An arginine in the phosphate-binding loop marks the site on the target, a protein-tyrosine-phosphatase from Hemiselmis, that this 90-residue minibinder covers. All structures and outcomes here are computational predictions, and none has been measured.

Target sequence: MSLGQPIDRMEWTYEMRRQMQEILPSVFLGPYGAAKDKEALTAKGVTHVLTVRSTLERRLDPKFPDELKYHIVEVPEGPTENLILYFTECNKCIQQALAEGGKILVHCNAGLSRSAAVVCAYVMESLWIPYTDAIQHVQCRRCCIHISEALLNQLREFEAIYQNRTAAPFRDGWDGKKRAHERDDDGDMVME

Starting binder: SKELKKILKDLKKGEKKIVAKLKRKGVSEELIERFKNIVNAAADYIKGKAKDFNFDYTFSKLDDIEDDDDIEDALDVVEKALWEFKKLQQ

Here is the predicted structure of the unmutated complex.
Amino acid sequence: MSLGQPIDRMEWTYEMRRQMQEILPSVFLGPYGAAKDKEALTAKGVTHVLTVRSTLERRLDPKFPDELKYHIVEVPEGPTENLILYFTECNKCIQQALAEGGKILVHCNAGLSRSAAVVCAYVMESLWIPYTDAIQHVQCRRCCIHISEALLNQLREFEAIYQNRTAAPFRDGWDGKKRAHERDDDGDMVME
Amino acid sequence: SKELKKILKDLKKGEKKIVAKLKRKGVSEELIERFKNIVNAAADYIKGKAKDFNFDYTFSKLDDIEDDDDIEDALDVVEKALWEFKKLQQ
């Protein structure tokens, strides 16, 4: 899988926070200001928009509903936000947009926390990497992100959720027909 | 700590500028107080008095301000302070 090029921190400017950045091929992260900017959306070829907003943030509404496809995820207002309950829905939304040959912007108000966490969750499941690596991947491309401790904890919890859905049973030897020998080599530090 | 004091000073200057603009435009005292509370929360985080700051949750409390540009101007003041703080920590 081809990963986008990280931005050198010497090249990041504060003004770039207003723009969207490509985190994975055809997957963009940015603020509501980017979602309102038709010229920027057109220049990047964005066809789909995933809006992550609280129930109080009605102003974060579709600006070009006749031209772009919108998906709105509304999280109940609360200090923890409980965004983990929506990661799978958001990941499916992103996957569907890409399956249609589209490009998707994922945004919240500032593009710093809520939408950054959603994109991190997508990167985790897509690349099968730990949440810390996913955060670094996103931060190297959109350097201004600031994911709260509560959301960081939810990303850590999400690791187990998608691993349980996508992996064979976790017991050693369950898929022993073809894979047993490879475990030994990879520091199947296991323990056995 | 000179850099930290400058960040907090600039945050306060930006707060005063936005508050004056909001008052001139007739924004309610309640909404202006919510903005001041957001600035205080950001300052507490920068000072280390609070362990966490959730940008989107905090700014959702200003969604009742009618003019989008006023919300974005308020956001810029706090966002700039947090950005400068982040650079200081690197």
């Amino acid at each position: 899988m081809s990963l986008g090029q990280p931005i050198d921190r010497m090249e990041w400017t504060y003004e770039m926070r207003r723009q969207m950045q490509e985190i994975l091929p055809s997957v963009f992260l940015g603020p509501y200001g980017a979602a309102k900017d038709k010229e920027a959306l057109t220049a990047k070829g964005v066809t789909h928009v995933l809006t992550v907003r609280s129930t109080l943030e009605r102003r974060l509404d579709p600006k070009f509903p006749d031209e772009l496809k919108y998906h709105i995820v509304e999280v109940p207002e609360g200090p923890t936000e409980n965004l983990i309950l929506y990661f799978t829905e958001c990941n499916k939304c992103i996957q569907q947009a890409l399956a249609e040959g589209g490009k998707i912007l994922v945004h919240c108000n500032a593009g710093l926390s809520r939408s950054a966490a959603v994109v991190c969750a997508y990167v985790m499941e897509s690349l099968w990497i730990p949440y810390t690596d996913a955060i670094q991947h996103v931060q190297c491309r959109r350097c201004c992100i600031h994911i709260s401790e509560a959301l960081l904890n939810q990303l850590r919890e999400f690791e187990a959720i998608y691993q349980n859905r996508t992996a064979a049973p976790f017991r050693d030897g369950w898929d022993g027909k073809k894979r047993a020998h490879e475990r030994d080599d990879d520091g199947d530090m296991v323990m056995e | 700590s000179k850099e930290l004091k400058k960040i907090l000073k600039d945050l306060k200057k930006g707060e005063k500028k936005i508050v004056a603009k909001l008052k001139r435009k007739g924004v309610s005292e309640e909404l202006i107080e919510r903005f001041k509370n957001i600035v205080n929360a950001a300052a507490d985080y920068i000072k280390g008095k609070a362990k966490d700051f959730n940008f989107d949750y905090t700014f959702s409390k200003l969604d009742d301000i009618e003019d989008d540009d006023d919300i974005e101007d308020a956001l810029d003041v706090v966002e700039k302070a947090l950005w400068e703080f982040k650079k200081l920590q690197q």

The binder's third helix lies against that arginine, Arg114, and the acidic loops nearby, while its fourth runs past target Arg59, Lys36 and Arg17 to Tyr14. Each mutant is compared with the parent sequence, the best design up to that point. Mutations always refer to the binder.

## Asp56Gln/Asp63His

Binder Asp56 hydrogen-bonds to the backbone of target Arg114, and Asp63 forms a salt bridge with target Arg59. Replacing both is predicted to be strongly deleterious. No reliable binding mode emerges, so the loss of these carboxylate contacts is only a plausible cause.

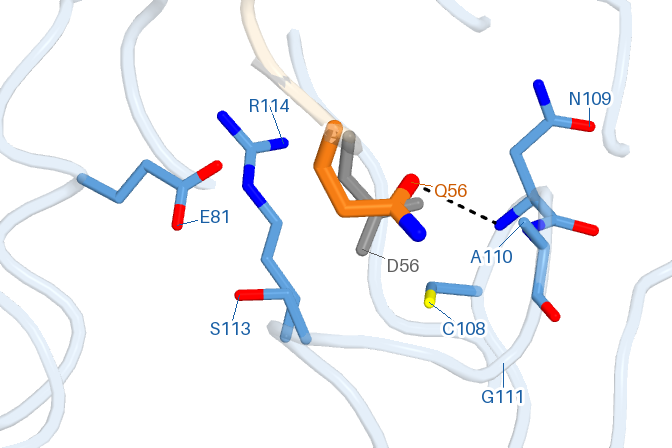
Asp56Gln near target Cys108, Ser113 and Arg114, with the old side chain gray, the new one orange and target residues blue. The close-ups each come from a single predicted structure, whose polar contacts are dashed; the text goes by what most predictions agree on, which may be fewer bonds.

## Asp56Gln/Asp76Leu

The same mutation beside target Arg114 now accompanies replacement of Asp76, which pairs with target Arg17 and Arg18. Computed binding goes down steeply. Again the binder cannot be placed with confidence, and suspicion falls on the shared Asp56Gln.

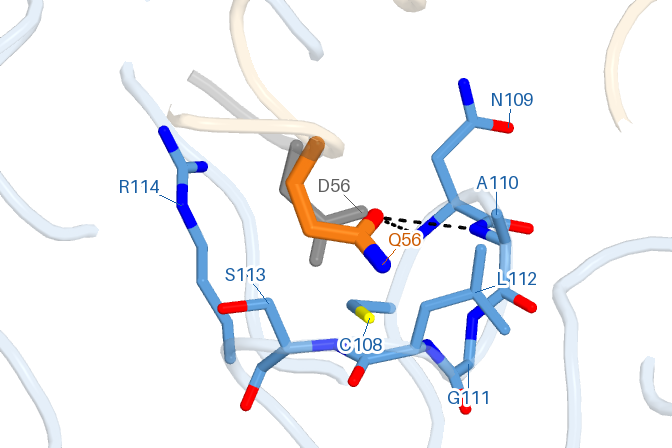
Asp56Gln beside the target loop from Cys108 to Arg114.

## Lys47Ser/Ser60Glu

Binder Lys47 has no lasting contact, whereas Ser60 rests against target Glu57. The predicted effect is neutral, and the parent sequence stays. Glu60 bridges to target Arg114 and hydrogen-bonds to Ser54 and the Gly78 backbone, but repulsion from target Glu57 and Glu77 may offset these gains.

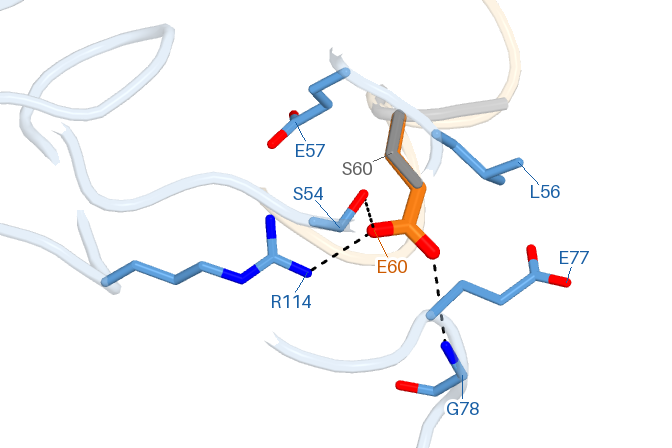
Ser60Glu among target Ser54, Glu57, Glu77 and Arg114.

## Phe59Thr/Ser60Glu

Ser60, next to target Glu57, again becomes glutamate, while Phe59, which grazes target Asn109, becomes threonine. The modelled interface improves greatly, and this mutant becomes the parent sequence. Glu60 reaches target Ser54 and Arg114, now without crowding Glu77, and Thr59 makes no persistent contact. Removing the phenyl ring may let the glutamate settle better, although neither mutation is tested alone.

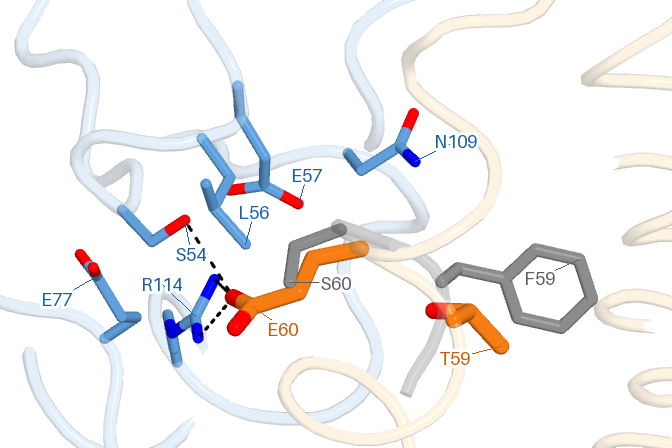
Phe59Thr/Ser60Glu with target Ser54, Glu57, Asn109 and Arg114.

## Leu75Ile/Gln90Leu

In the new parent sequence, Leu75 only brushes target Asn109, and the terminal Gln90 has no stable partner. Computed binding is essentially unchanged, and neither mutation is kept. The replacements engage the target as little as the originals, which probably explains the tolerance.

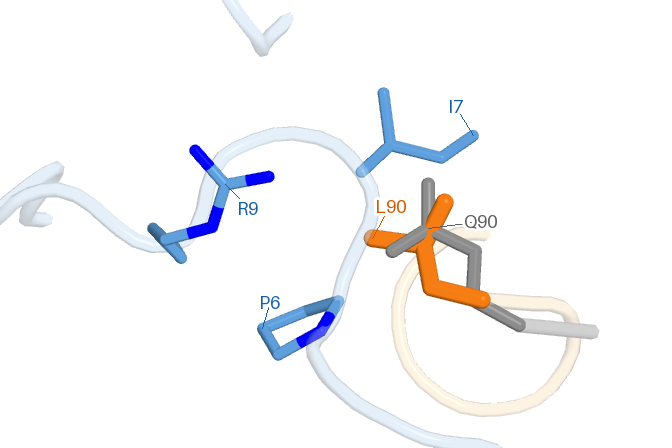
Gln90Leu with target Pro6, Ile7 and Arg9.

## Tyr57Arg/Ile71Val

Binder Tyr57 lies against target Gly78 and Pro79, and Ile71 against target Arg59. The predicted effect is positive, and both mutations are carried forward. Arg57 hydrogen-bonds to the backbone of target Pro76, Gly78 and Thr80 and touches Glu81, while Val71 preserves the existing contact. A guanidinium group suits a loop of exposed carbonyls, so Arg57 is the likelier contributor, despite the like charge of target Arg114 nearby.

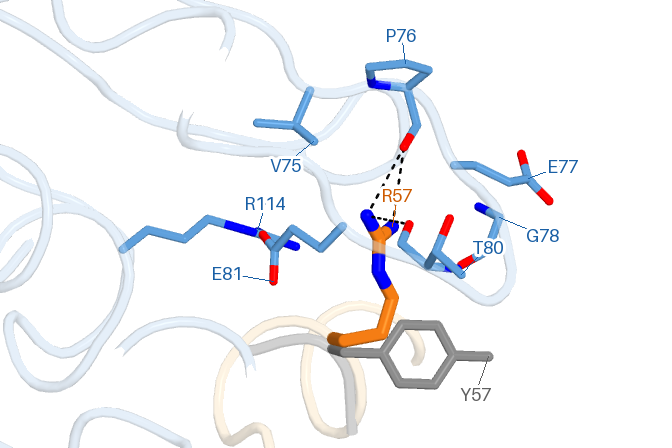
Tyr57Arg beside target Pro76, Gly78, Thr80 and Glu81.

## Tyr45Ser/Asp56Gln

Binder Tyr45 leans on target His146, and Asp56 still engages the backbone of target Arg114. With both replaced, the modelled interface deteriorates severely, leaving no dependable placement. Every mutant containing Asp56Gln behaves this way, suggesting that a loop shaped for phosphate prefers a short anion to a longer, neutral amide.

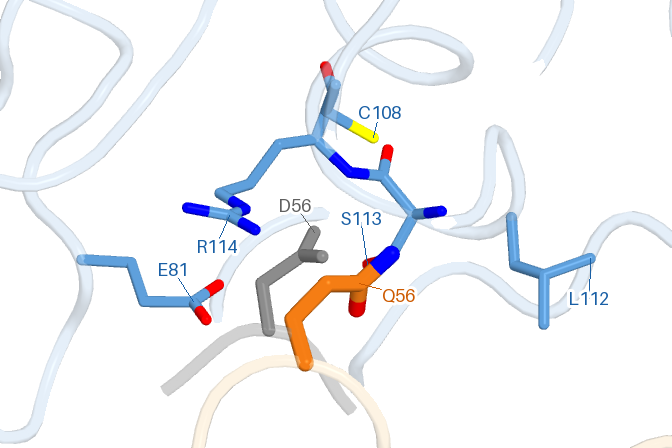
Asp56Gln with target Glu81, Cys108, Ser113 and Arg114.

## Tyr45Asp/Leu75Ile

Aspartate replaces the ring beside target His146, and isoleucine the leucine near target Asn109. The predicted effect is strongly negative. Asp45 makes no sustained contact, and the backbone of binder Phe53 loses its hydrogen bond to target His146. Because Leu75Ile is tolerated in an earlier mutant, Tyr45Asp is the probable cause.

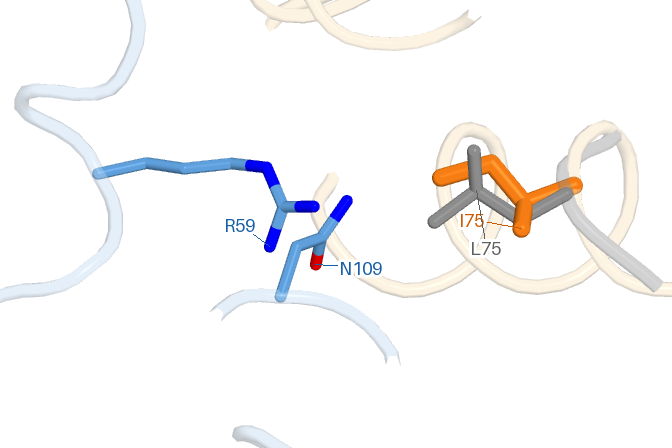
Leu75Ile near target Arg59 and Asn109.

## Glu60Leu/Leu82Ile

Binder Glu60 links target Ser54 and Arg114, while Leu82 sits against target His146. Computed binding goes down sharply. The complex is too uncertain for contacts to be assigned, but leucine can supply neither the glutamate's hydrogen bond nor its salt bridge. Leu82Ile may add to the loss.

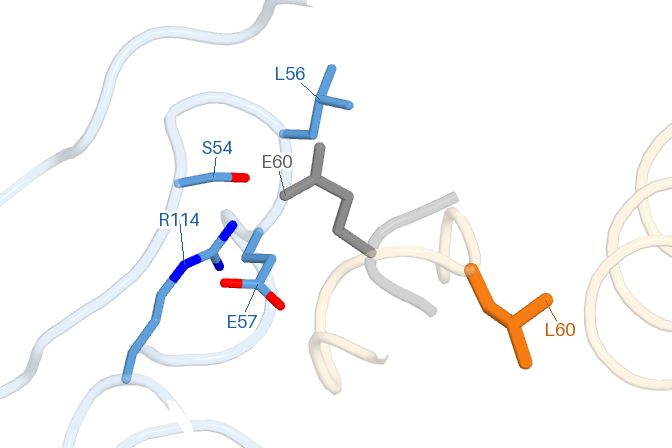
Glu60Leu, superimposed on the pose of the parent sequence, with target Ser54, Leu56, Glu57 and Arg114.

## Tyr45Phe/Glu72Lys

Tyr45, beside target His146, loses its hydroxyl, and Glu72, paired with target Lys36, reverses its charge. This combination is predicted to be highly deleterious. Phe45 keeps the histidine contact, but Lys72 lacks the salt bridge and lies against target Arg18. Binder Asp63 also loses its hydrogen bonds to the target backbone. A cation facing a basic patch seems the main liability, though the hydroxyl may matter too.

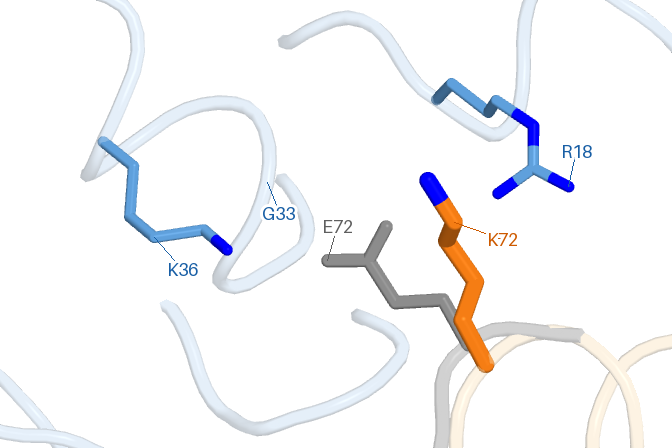
Glu72Lys with target Arg18, Gly33 and Lys36.

## Phe55Val/Glu79Tyr

Binder Phe55 covers target Ala110 and Leu112, and Glu79 pairs with target Arg17 while touching Tyr14 and Leu112. The modelled interface deteriorates greatly. Tyr79 now contacts target Ala110 and Leu112, and Val55 meets target Leu112 and His146. The relocated aromatic ring apparently cannot make up for the lost salt bridge, the smaller side chain at position 55, or both.

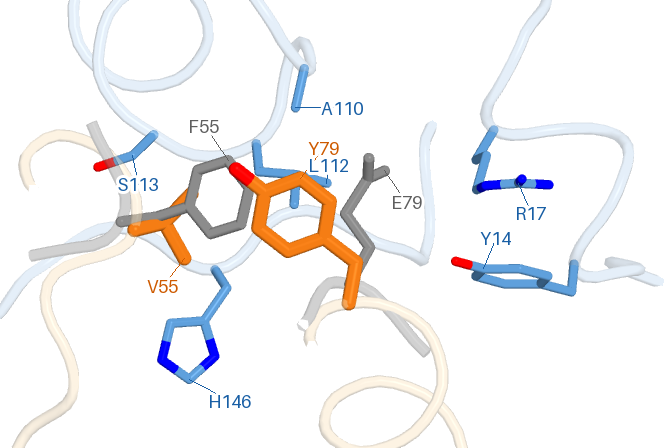
Phe55Val/Glu79Tyr among target Arg17, Ala110, Leu112 and His146.

## Leu75Tyr/Lys87Thr

Binder Leu75 makes marginal contact with target Asn109, and Lys87 has no regular partner. For this pair the predicted effect is large and negative. Tyr75 gains a hydrogen bond to target Asn109, yet binder Arg57 and Lys86 lose theirs to target Thr80 and Gln139, respectively. The bulky ring may shift the binder, but the contacts do not readily explain so large a drop.

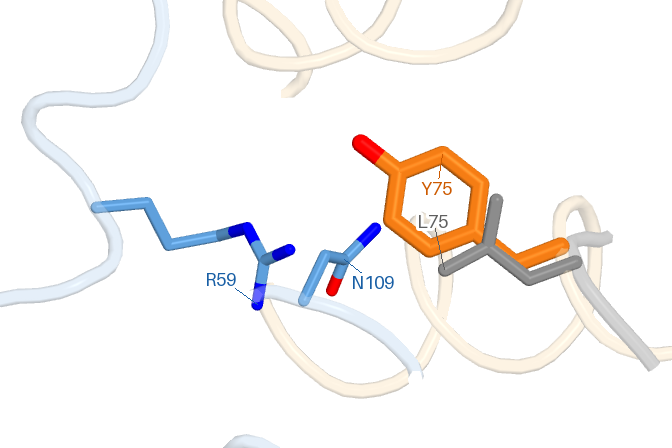
Leu75Tyr beside target Arg59 and Asn109.

## Glu60Asp/Asp76Ser

Glu60, the partner of target Ser54 and Arg114, is shortened, and Asp76, which engages target Tyr14 and Arg17, becomes serine. Computed binding goes down by a wide margin. Asp60 retains both polar partners but leaves target Leu56, and binder Arg57 rearranges its hydrogen bonds. Ser76 keeps only a hydrogen bond to target Arg17. Either shorter reach or lost charge could be responsible.

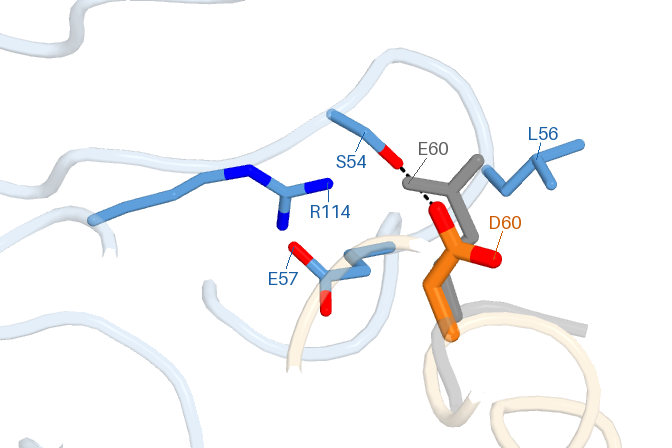
Glu60Asp with target Ser54, Leu56, Glu57 and Arg114.

## Arg57Lys/Lys86Arg

Binder Arg57 holds the target backbone at Pro76, Gly78 and Thr80, and Lys86 hydrogen-bonds to target Gln139 and the Ile145 backbone. The exchange is predicted to be deleterious. Lys57 reaches only target Gly78, while Arg86 trades Gln139 for the backbone of target Cys143 and Cys144. The loss plausibly arises because lysine cannot span the loop as arginine does.

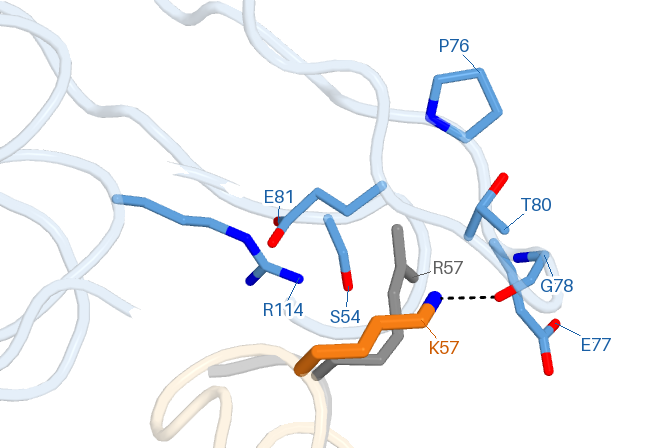
Arg57Lys near target Pro76, Gly78, Thr80 and Glu81.

## Lys80Arg/Gln90Met

Binder Lys80 lies against target Tyr14 and hydrogen-bonds to it through its own backbone, while Gln90 has no settled contact. The mutations are predicted to be neutral and are not retained. Arg80 reproduces the lysine's contacts, which probably depend little on the side-chain tip, and Met90 remains unengaged.

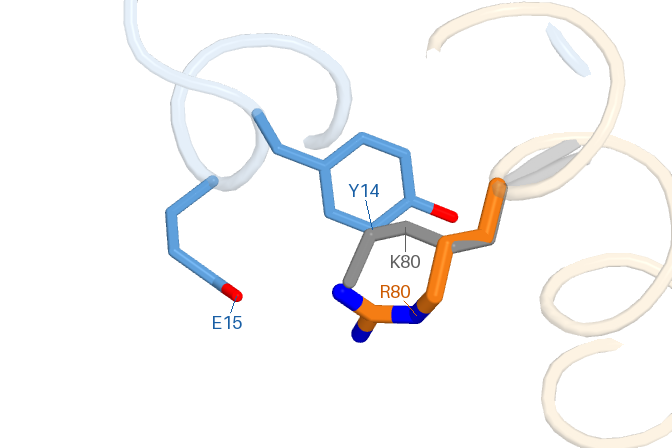
Lys80Arg beside target Tyr14 and Glu15.

## What the predictions favor

The best design carries Tyr57Arg/Phe59Thr/Ser60Glu/Ile71Val. Its interface is modelled with confidence, and its predicted binding is far better than that of the starting binder.

Final binder: SKELKKILKDLKKGEKKIVAKLKRKGVSEELIERFKNIVNAAADYIKGKAKDFNFDRTTEKLDDIEDDDDVEDALDVVEKALWEFKKLQQ

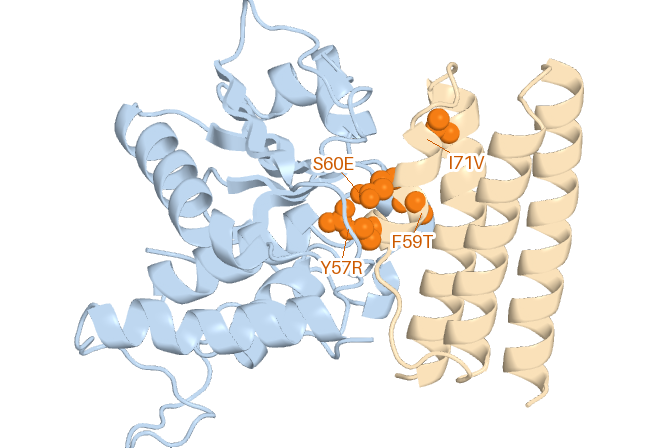
The final complex, with the target pale blue, the binder pale orange and the mutated side chains as orange spheres.

The predictions favor a binder that offers carboxylates to target Arg114: aspartate at position 56 for its backbone, and glutamate at 60 for its side chain, accompanied by threonine in place of phenylalanine at 59. Arginine at 57 suits the backbone of the neighboring loop. Acidic binder residues at 63, 68, 72, 76 and 79 complement target Arg59, Lys36 and Arg17. Nonpolar contact comes from Phe55 against target Ala110 and Leu112, Tyr45 and Leu82 against target His146, and the untested Trp83 against target Trp12 and Tyr14.

Since the mutations come in pairs, individual preferences remain inferences. The modelled interface tolerates isoleucine at binder position 75, arginine at 80 and changes at 90. It appears to disfavor glutamine at 56, a shorter or nonpolar residue at 60, loss of the ring at 45 or 55, tyrosine at 75, and removal or reversal of the negative charges facing the target's basic surface.